Scientist: The target is a GST N-terminal domain-containing protein from Marispirochaeta: MAKERERSWKIMFDYVDFQHREGSIKDRELKLFALSTCGFCKKAMAFLEENNLDYEYIFVDLIDSEVKNKIKADFEKRFEKKMLFPTLIVDDEEFLVGFIKFYWQKLAA

The starting antibody Fv, numbered sequentially along its heavy (HC) and light (LC) chains, is: VH: QVQLQESGPGLVKPSQTLSLTCSFSGFDSKKKLYAFGWIRQPSGKGLEWLAHIDTSGITLYNPSLKSRLTISKDTSKNQVSLKITSVTAADTAVYFCAHLDFMIAAFDYWGQGTLVTVSS VL: DIQMTQSTSSLSASVGDRVTITCRASQSVGNFLNWYQQKPGKAVKLLIYYADELQSGVPSRFSGSGSGTDYTLTISSLQQEDFATYFCQQQFDSPPTFGQGTKLEIK

Structure prediction before any mutation:
């Protein structure tokens, strides 16, 4: 279970050099795709940290454009939706778009 | 494809409890980031959100009606229910259930609605 | 509560017209703004989410734009089936709230 899930999400975005924010709650694999100039992205990160959630993130506007384009293409292929920011991928299965505190509260439960 | 259908009493007397049921089908059982909600529309008026309940059972209620509302779900029957206590004529409306998709932050599928009239 | 205002309650137009419906929020809703279509006797239909993203199955003549507090729904060439009531709705903060609607009628 955990081994197969870990292998699955690593395959999908294994080329991304995520930054890590250590949190004591590690129940879910959380990957945040954000823009460095986005206020909602900052609010999303504050929420994750305030709730002690372990997560990885990347500022998509600060990386090589070739990698950025591959991220967007792979996201669209996997989820059949355009990637908007912030996007939090949950267990490589679903995602939350934008920072809407009510939706994100499910992660802290 | 998600499909929703409301059922309700049609006519309810003032001060009674209004009970509504939404039957749903066609959802992906592996999806976890969604909720079912209730929205009503009095005749010739706008839409008013009432409540929603997510896959973990977390509920949220419209503060203006919170003391009168109870939303619940029965996953074994694929049903979501709403109760409104102490109804008055102001509760006469078409009641919709709707699917809230957290990934797009929108009510992407609605039932056809059921009319409830509060009259003596 | 975030109040959503559609300043026009009814709008007359002809088939083929370009139609714009406006929506104003009492505070910024961060582009978490949706548009819905309601026809008599039918289920409400989602048209646009996230201010400008077209829902699957919705004709491309529908588009959304705007940011902050001011949003628009545009129908580029009105068709007979587009005569309906249109609602904006914010999903930025609880409770979710709707505009009062704009009824699009045949001229």
């Amino acid at each position: 279970m955990a081994k197969e899930r870990e292998r699955s999400w690593k395959i999908m975005f294994d080329y991304v050099d995520f930054q890590h924010r250590e949190g004591s709650i590690k129940d879910r694999e959380l990957k945040l795709f954000a823009l460095s100039t986005c206020g909602f992205c900052k609010k999303a990160m504050a929420f994750l940290e305030e709730n002690n959630l372990d997560y990885e993130y990347i500022f998509v506007d600060l990386i090589d454009s070739e990698v950025k384009n591959k991220i967007k293409a792979d996201f669209e292929k996997r989820f059949e939706k355009k990637m908007l920011f912030p996007t939090l991928i949950v267990d490589d299965e679903e995602f939350l778009v934008g920072f809407i505190k009510f939706y994100w509260q499910k992660l802290a439960a | 494809q998600v499909q929703l259908q409301e059922s309700g009493p049609g006519l309810v007397k003032p001060s009674q409890t209004l009970s509504l049921t939404c039957s749903f089908s066609g959802f992906d059982s592996k999806k976890k980031l969604y909720a079912f909600g209730w929205i009503r529309q009095p005749s010739g008026k706008g839409l008013e959100w009432l409540a929603h309940i997510d896959t973990s059972g977390i509920t949220l209620y419209n503060p203006s009606l919170k003391s009168r509302l109870t939303i619940s779900k029965d996953t074994s029957k694929n049903q979501v229910s709403l109760k409104i206590t102490s109804v008055t004529a102001a509760d006469t409306a078409v009641y919709f259930c709707a699917h809230l998709d957290f990934m797009i932050a929108a009510f992407d599928y609605w039932g056809q609605g059921t009319l409830v009239t509060v009259s003596s | 509560d975030i109040q959503m205002t559609q300043s026009t309650s009814s709008l007359s137009a002809s088939v083929g017209d370009r139609v714009t419906i406006t929506c104003r929020a009492s505070q910024s809703v961060g582009n978490f703004l949706n548009w819905y279509q309601q026809k008599p006797g039918k289920a409400v239909k989602l048209l646009i989410y996230y201010a400008d993203e077209l829902q699957s199955g919705v004709p491309s003549r529908f588009s959304g734009s705007g940011s902050g507090t001011d949003y628009t729904l545009t129908i580029s060439s009105l068709q007979q089936e587009d005569f309906a009531t249109y609602f904006c709705q914010q999903q930025f903060d609880s409770p979710p709230t709707f505009g009062q609607g704009t009824k699009l009628e045949i001229k």

Colleague: The structures and binding outcomes here are all computed predictions, not measurements.

Scientist: Does HC Ile58→Tyr raise, lower or preserve binding?

Colleague: It lowers predicted binding. In CDR-H2, the isoleucine rests against target Lys106. The tyrosine variant cannot be placed reliably, so contacts can't explain the loss.

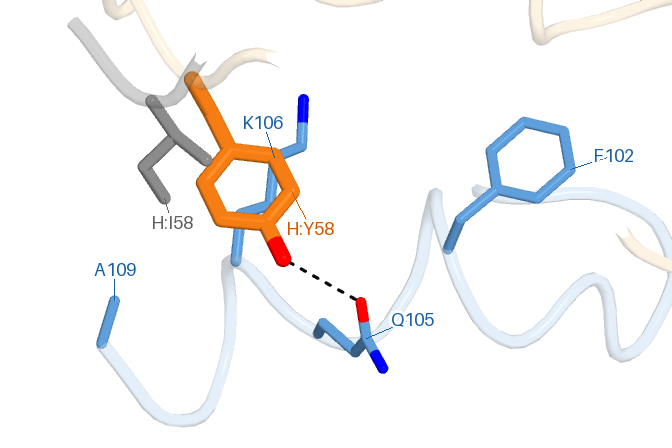
HC Ile58→Tyr with target Phe102, Gln105, Lys106 and Ala109, showing the old side chain in gray, the new in orange and target residues in blue. Only one of the repeated predictions is pictured each time, with dashes for its possible hydrogen bonds; the text follows the consensus of the predictions, so the two can differ.

Scientist: Would HC Leu33→Phe count as affinity-maturing?

Colleague: Yes, predicted affinity improves, and this variant becomes the parent. Both residues sit in CDR-H1 against target Glu94, Leu96 and Lys106. The ring gives up target Phe95 but reaches Val90 and Leu107, probably filling the hydrophobic space between strands and helix more fully.

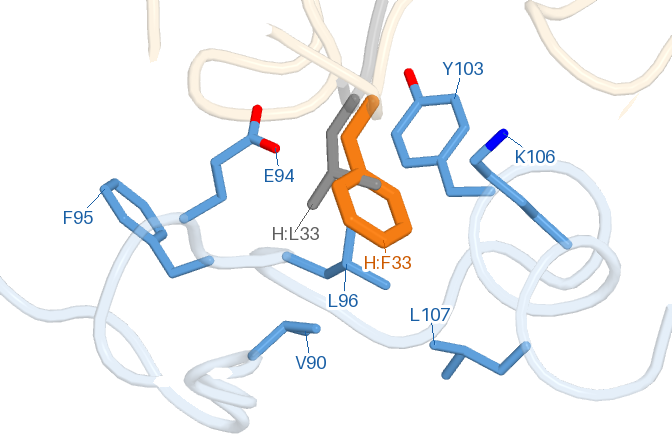
HC Leu33→Phe among target Val90, Glu94, Phe95, Leu96, Lys106 and Leu107.

Scientist: What's your verdict on HC Asp54→Leu?

Colleague: Unfavourable; modelled binding goes down. This CDR-H2 position moves from target Phe102 to Tyr103 as the antibody shifts. HC Met103 picks up contacts, but HC His52 leaves target Phe102 and HC Thr55 loses its hydrogen bond to target Lys106. Leucine seems to unsettle the loop's hold on the helix.

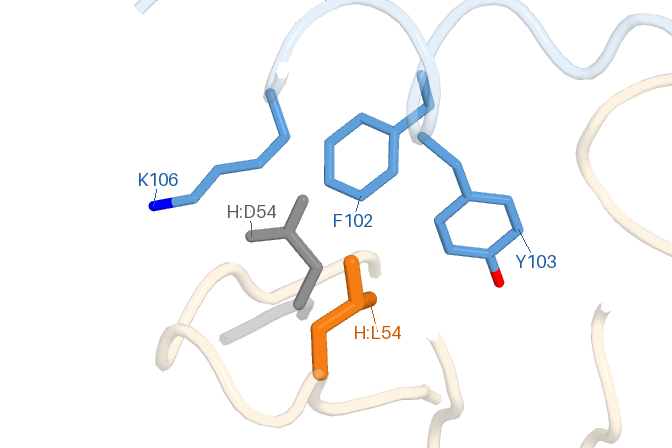
HC Asp54→Leu beside target Phe102, Tyr103 and Lys106.

Scientist: HC Phe102→Arg: keep or toss?

Colleague: Either, since predicted binding is about the same; the parent stays. The CDR-H3 ring touches the target's Leu96, Phe102 and Tyr103, and arginine retains only the last. The antibody repositions, losing some CDR-H1 contacts. A new salt bridge from HC Asp101 to target Lys81 and a hydrogen bond from HC His52 to target Tyr103 may compensate.

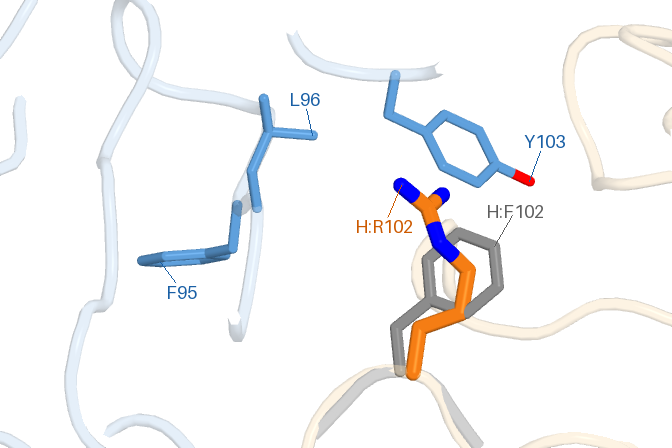
HC Phe102→Arg with target Phe95, Leu96 and Tyr103, the old binder laid onto the new pose.

Scientist: Does LC Phe32→Leu make a better binder?

Colleague: Yes, a far better one by prediction, and it becomes the parent. The CDR-L1 phenylalanine meets target Phe40, Val97 and Gly98, whereas leucine meets just Val97. Elsewhere, HC Met103 gains target Glu94 and HC Ser56 loses its hydrogen bond to target Lys106. A smaller side chain may ease crowding, but the contacts don't explain so large a gain.

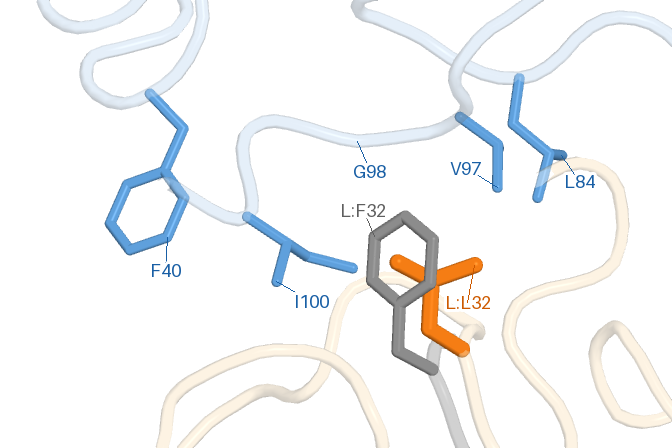
LC Phe32→Leu near target Phe40, Val97, Gly98 and Ile100.

Scientist: Is binding raised, lowered or preserved by the reversal HC Phe33→Leu?

Colleague: Lowered, in the prediction. Leucine recovers target Phe95 but lets go of Val90 and Leu107, and here a backbone hydrogen bond to Glu94 goes too. Phenylalanine wins in both directions, which suggests its reach matters, and it stays.

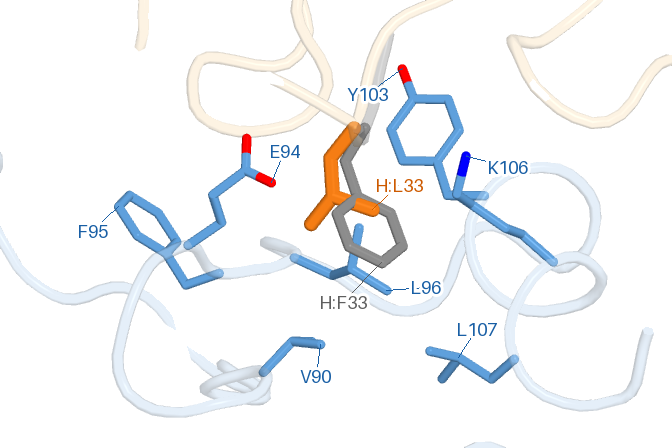
HC Phe33→Leu among target Val90, Glu94, Phe95, Leu96, Lys106 and Leu107.

Scientist: Would LC Tyr50→Trp mature affinity?

Colleague: No, it erodes computed affinity. The CDR-L2 tyrosine lies on target Leu84 and Val97. Tryptophan keeps those and adds Lys81, Lys82 and Phe95, so wider contact isn't automatically better. The bulky ring may fit awkwardly beside the lysines.

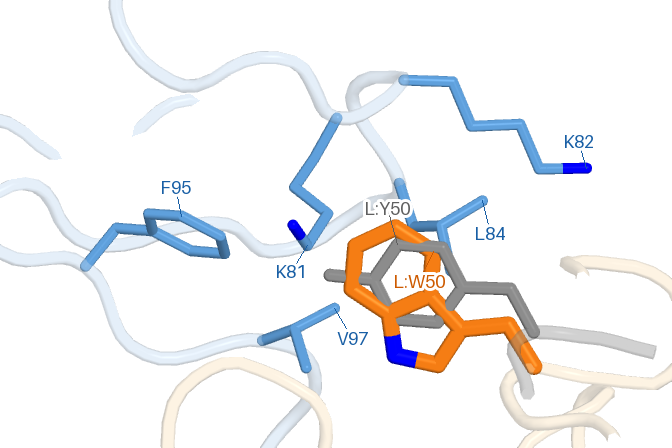
LC Tyr50→Trp with target Lys81, Lys82, Leu84, Phe95 and Val97.

Scientist: How would you judge HC Ile58→Trp?

Colleague: Very unfavourable; predicted binding drops sharply. In this parent, isoleucine spans target Phe102, Gln105 and Lys106. Tryptophan keeps Gln105 but trades the others for Ala109, and new polar bonds from CDR-H2 to target Lys106 don't rescue it. Given the tyrosine result, large aromatics probably fit this stretch of helix poorly.

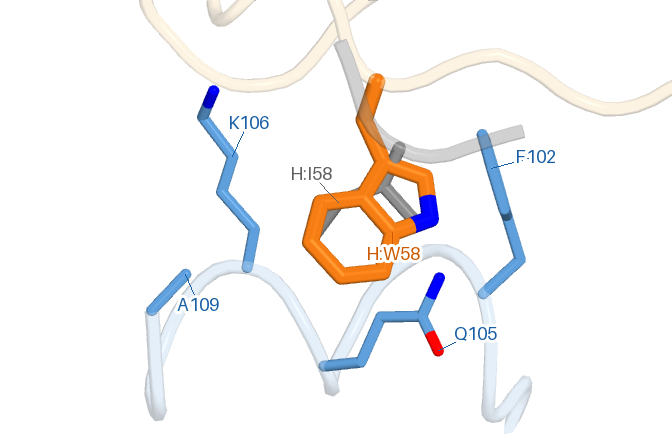
HC Ile58→Trp beside target Phe102, Gln105, Lys106 and Ala109.

Scientist: Keep or toss HC Ile53→Asn?

Colleague: Toss; modelled binding is far worse. This CDR-H2 isoleucine only grazes target Phe102, and asparagine makes no lasting contact, so the interface hardly explains the drop. The hydrophobic side chain may support the loop's shape from within.

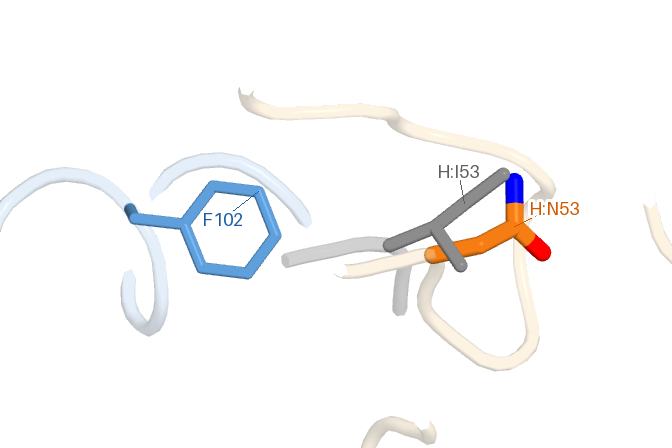
HC Ile53→Asn with target Phe102.

Scientist: Is the antibody a better binder with HC Ala105→Gly?

Colleague: No, it's predicted to be a far worse one. The CDR-H3 alanine presses its methyl group against target Tyr103, which glycine scarcely reaches. Removing the methyl may both leave a gap and loosen the loop, so the parent keeps alanine.

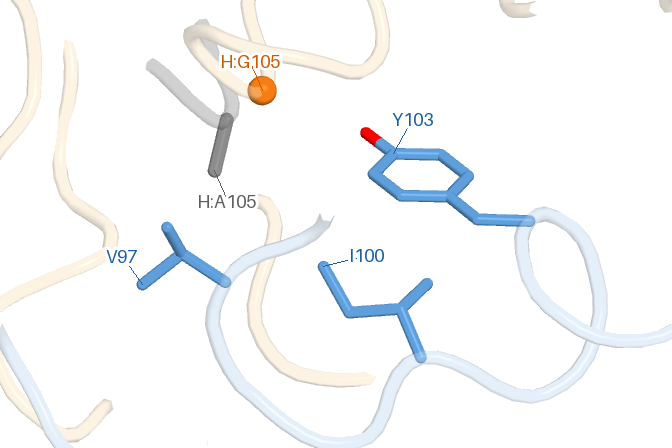
HC Ala105→Gly near target Val97, Ile100 and Tyr103.

Scientist: Does LC Phe92→Leu raise binding, lower it or preserve it?

Colleague: It roughly preserves predicted binding, and the parent is unchanged. Either side chain in CDR-L3 leans on target Phe40, with some contacts exchanged elsewhere. That spot appears to accept a hydrophobic partner without a ring.

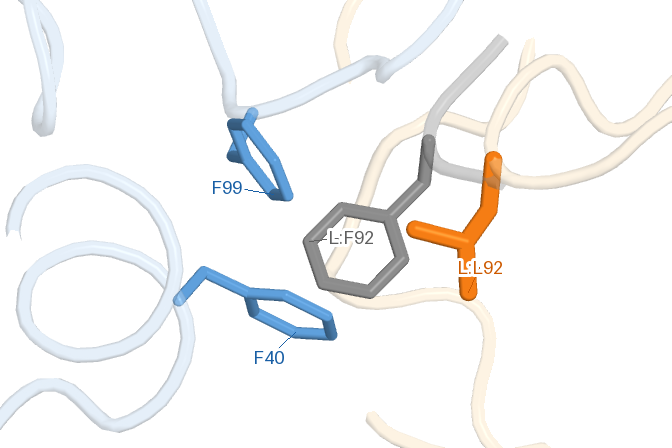
LC Phe92→Leu beside target Phe40 and Phe99.

Scientist: Is HC Lys31→Arg an affinity-maturing swap?

Colleague: Yes, computed affinity rises, making this the new parent. The CDR-H1 lysine just brushes target Glu94, while arginine lies against it and forms a salt bridge. Both are positive, so the gain probably comes from arginine's reach and its broad guanidinium group, which pairs well with a carboxylate.

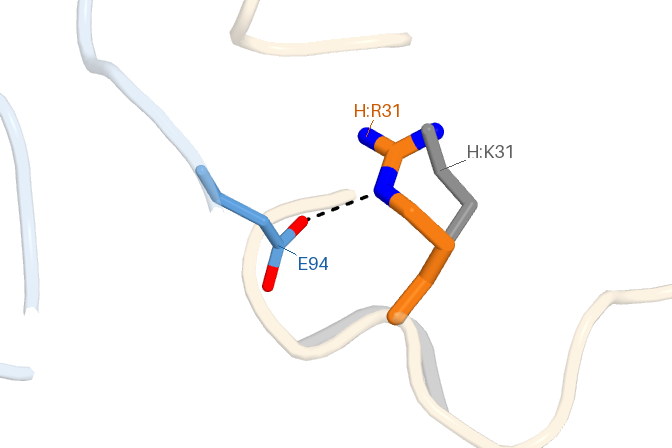
HC Lys31→Arg with target Glu94.

Scientist: What verdict does LC Asp93→Asn get?

Colleague: Neutral; predicted binding is flat, and the swap isn't carried forward. The CDR-L3 aspartate has no consistent target partner, and asparagine only skims target Phe40. The charge here seems to matter little.

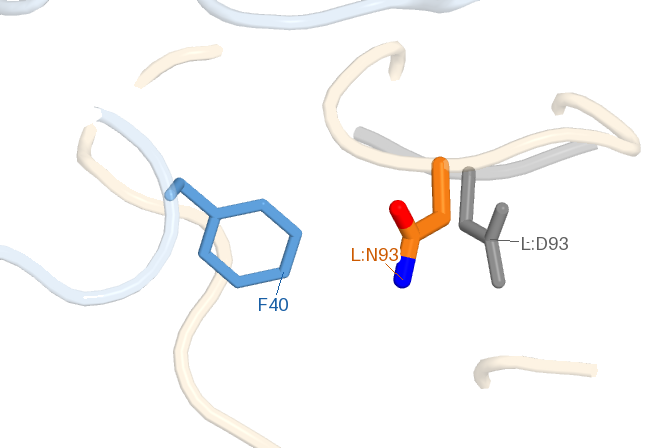
LC Asp93→Asn with target Phe40.

Scientist: And HC Arg31→Pro, keep or toss?

Colleague: Toss; expected binding worsens greatly. Proline loses the salt bridge to target Glu94 and finds no stable contact. The antibody also shifts, and HC Phe33 comes off target Lys106 and Leu107. Beyond removing the charge, proline's constrained backbone may distort CDR-H1.

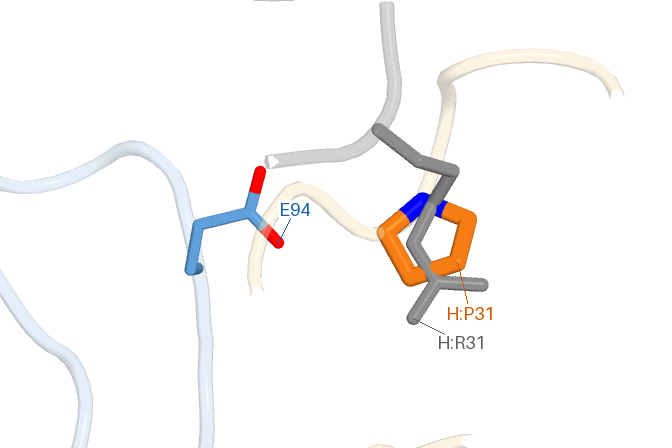
HC Arg31→Pro with target Glu94, the old binder laid onto the new pose.

Scientist: Does LC Tyr50→Ile give a better binder?

Colleague: No, it's predicted to be much the same, so tyrosine stays. Isoleucine still covers target Leu84 and Val97 but loses Lys82, whose salt bridge with LC Asp52 also goes. Covering that hydrophobic patch without tryptophan's bulk may be enough.

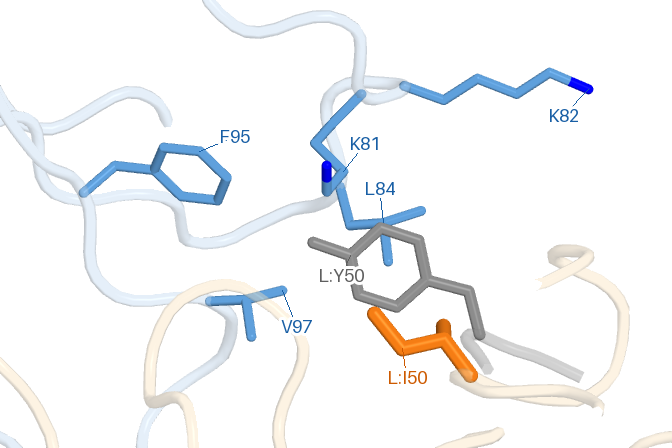
LC Tyr50→Ile with target Lys81, Lys82, Leu84, Phe95 and Val97.

Scientist: Will HC Met103→Tyr raise, lower or preserve binding?

Colleague: It lowers modelled binding. Both CDR-H3 residues contact target Glu94 and Phe95, so the direct contacts offer no explanation. Elsewhere, despite some gains, HC Phe33 loses target Leu107 and LC Leu32 loses target Val97. Flexible methionine may let the rest of the antibody settle better.

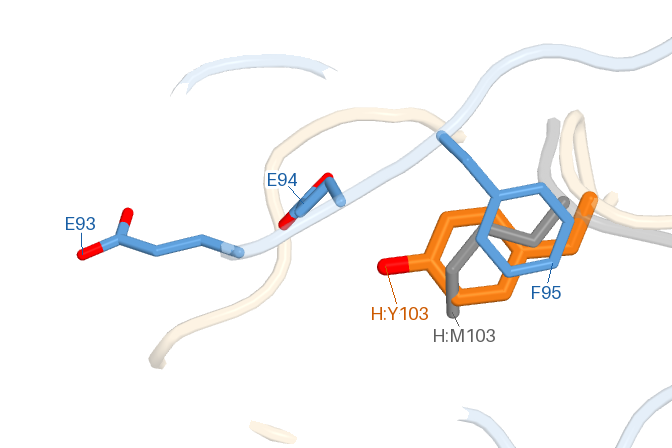
HC Met103→Tyr beside target Glu93, Glu94 and Phe95.

Scientist: Would you call LC Pro95→Ser affinity-maturing?

Colleague: Yes, predicted affinity improves, and this becomes the parent. Neither residue makes steady contact with the target, but neighbouring LC Ser94 now hydrogen-bonds to the backbone of target Lys101 and Phe102. LC Gln91 exchanges its hydrogen bond to target Tyr103 for packing. Removing proline plausibly frees CDR-L3 to meet the start of the helix.

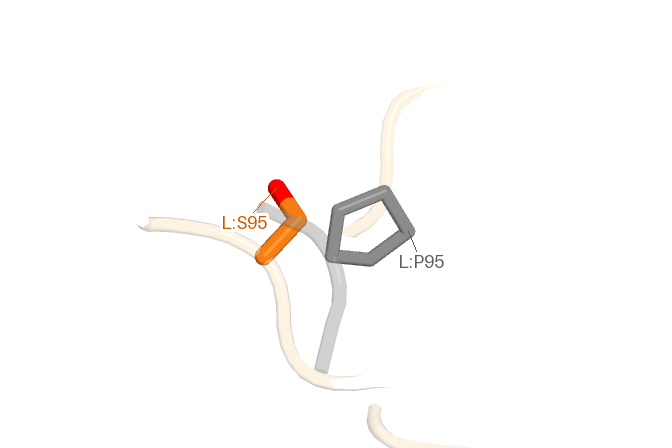
LC Pro95→Ser, with no target residue close enough to be drawn.

Scientist: Which variant is best overall?

Colleague: The one carrying HC Lys31→Arg/Leu33→Phe and LC Phe32→Leu/Pro95→Ser. Its interface is confidently modelled, and it is predicted to bind far better than the start: VH: QVQLQESGPGLVKPSQTLSLTCSFSGFDSKRKFYAFGWIRQPSGKGLEWLAHIDTSGITLYNPSLKSRLTISKDTSKNQVSLKITSVTAADTAVYFCAHLDFMIAAFDYWGQGTLVTVSS VL: DIQMTQSTSSLSASVGDRVTITCRASQSVGNLLNWYQQKPGKAVKLLIYYADELQSGVPSRFSGSGSGTDYTLTISSLQQEDFATYFCQQQFDSSPTFGQGTKLEIK

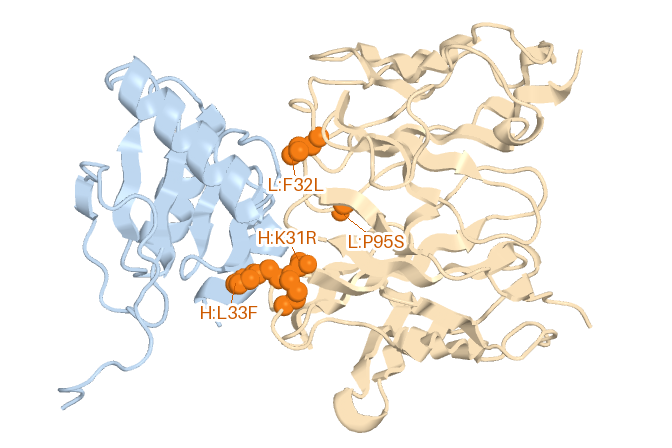
The whole final complex, with the target pale blue, the binder pale orange and side chains that differ from the start as orange spheres.

Scientist: So what does this target want from a binder?

Colleague: The predictions favor close hydrophobic packing on the target's helix around Phe102, Tyr103 and Lys106, and on the adjacent strand from Glu94 to Val97. HC Phe33 bridges the two with its ring. HC Ile58 and Ala105 fit against the helix, while flexible HC Met103 and compact LC Leu32 meet the strand.

They also favor well-placed polar partners: HC Arg31 for target Glu94, HC Thr55 for target Lys106, and LC Ser94 for the helix backbone, apparently helped by serine at LC position 95. There is more latitude at LC 50, which takes tyrosine or isoleucine, at LC 92, which takes phenylalanine or leucine, and at LC 93. HC 102 tolerates arginine, though with a changed pose.

The predictions argue against large aromatics at HC 58, tyrosine at HC 103 and tryptophan at LC 50. They also disfavor swaps likely to disturb the heavy-chain loops: proline at HC 31, asparagine at HC 53, leucine at HC 54 and glycine at HC 105.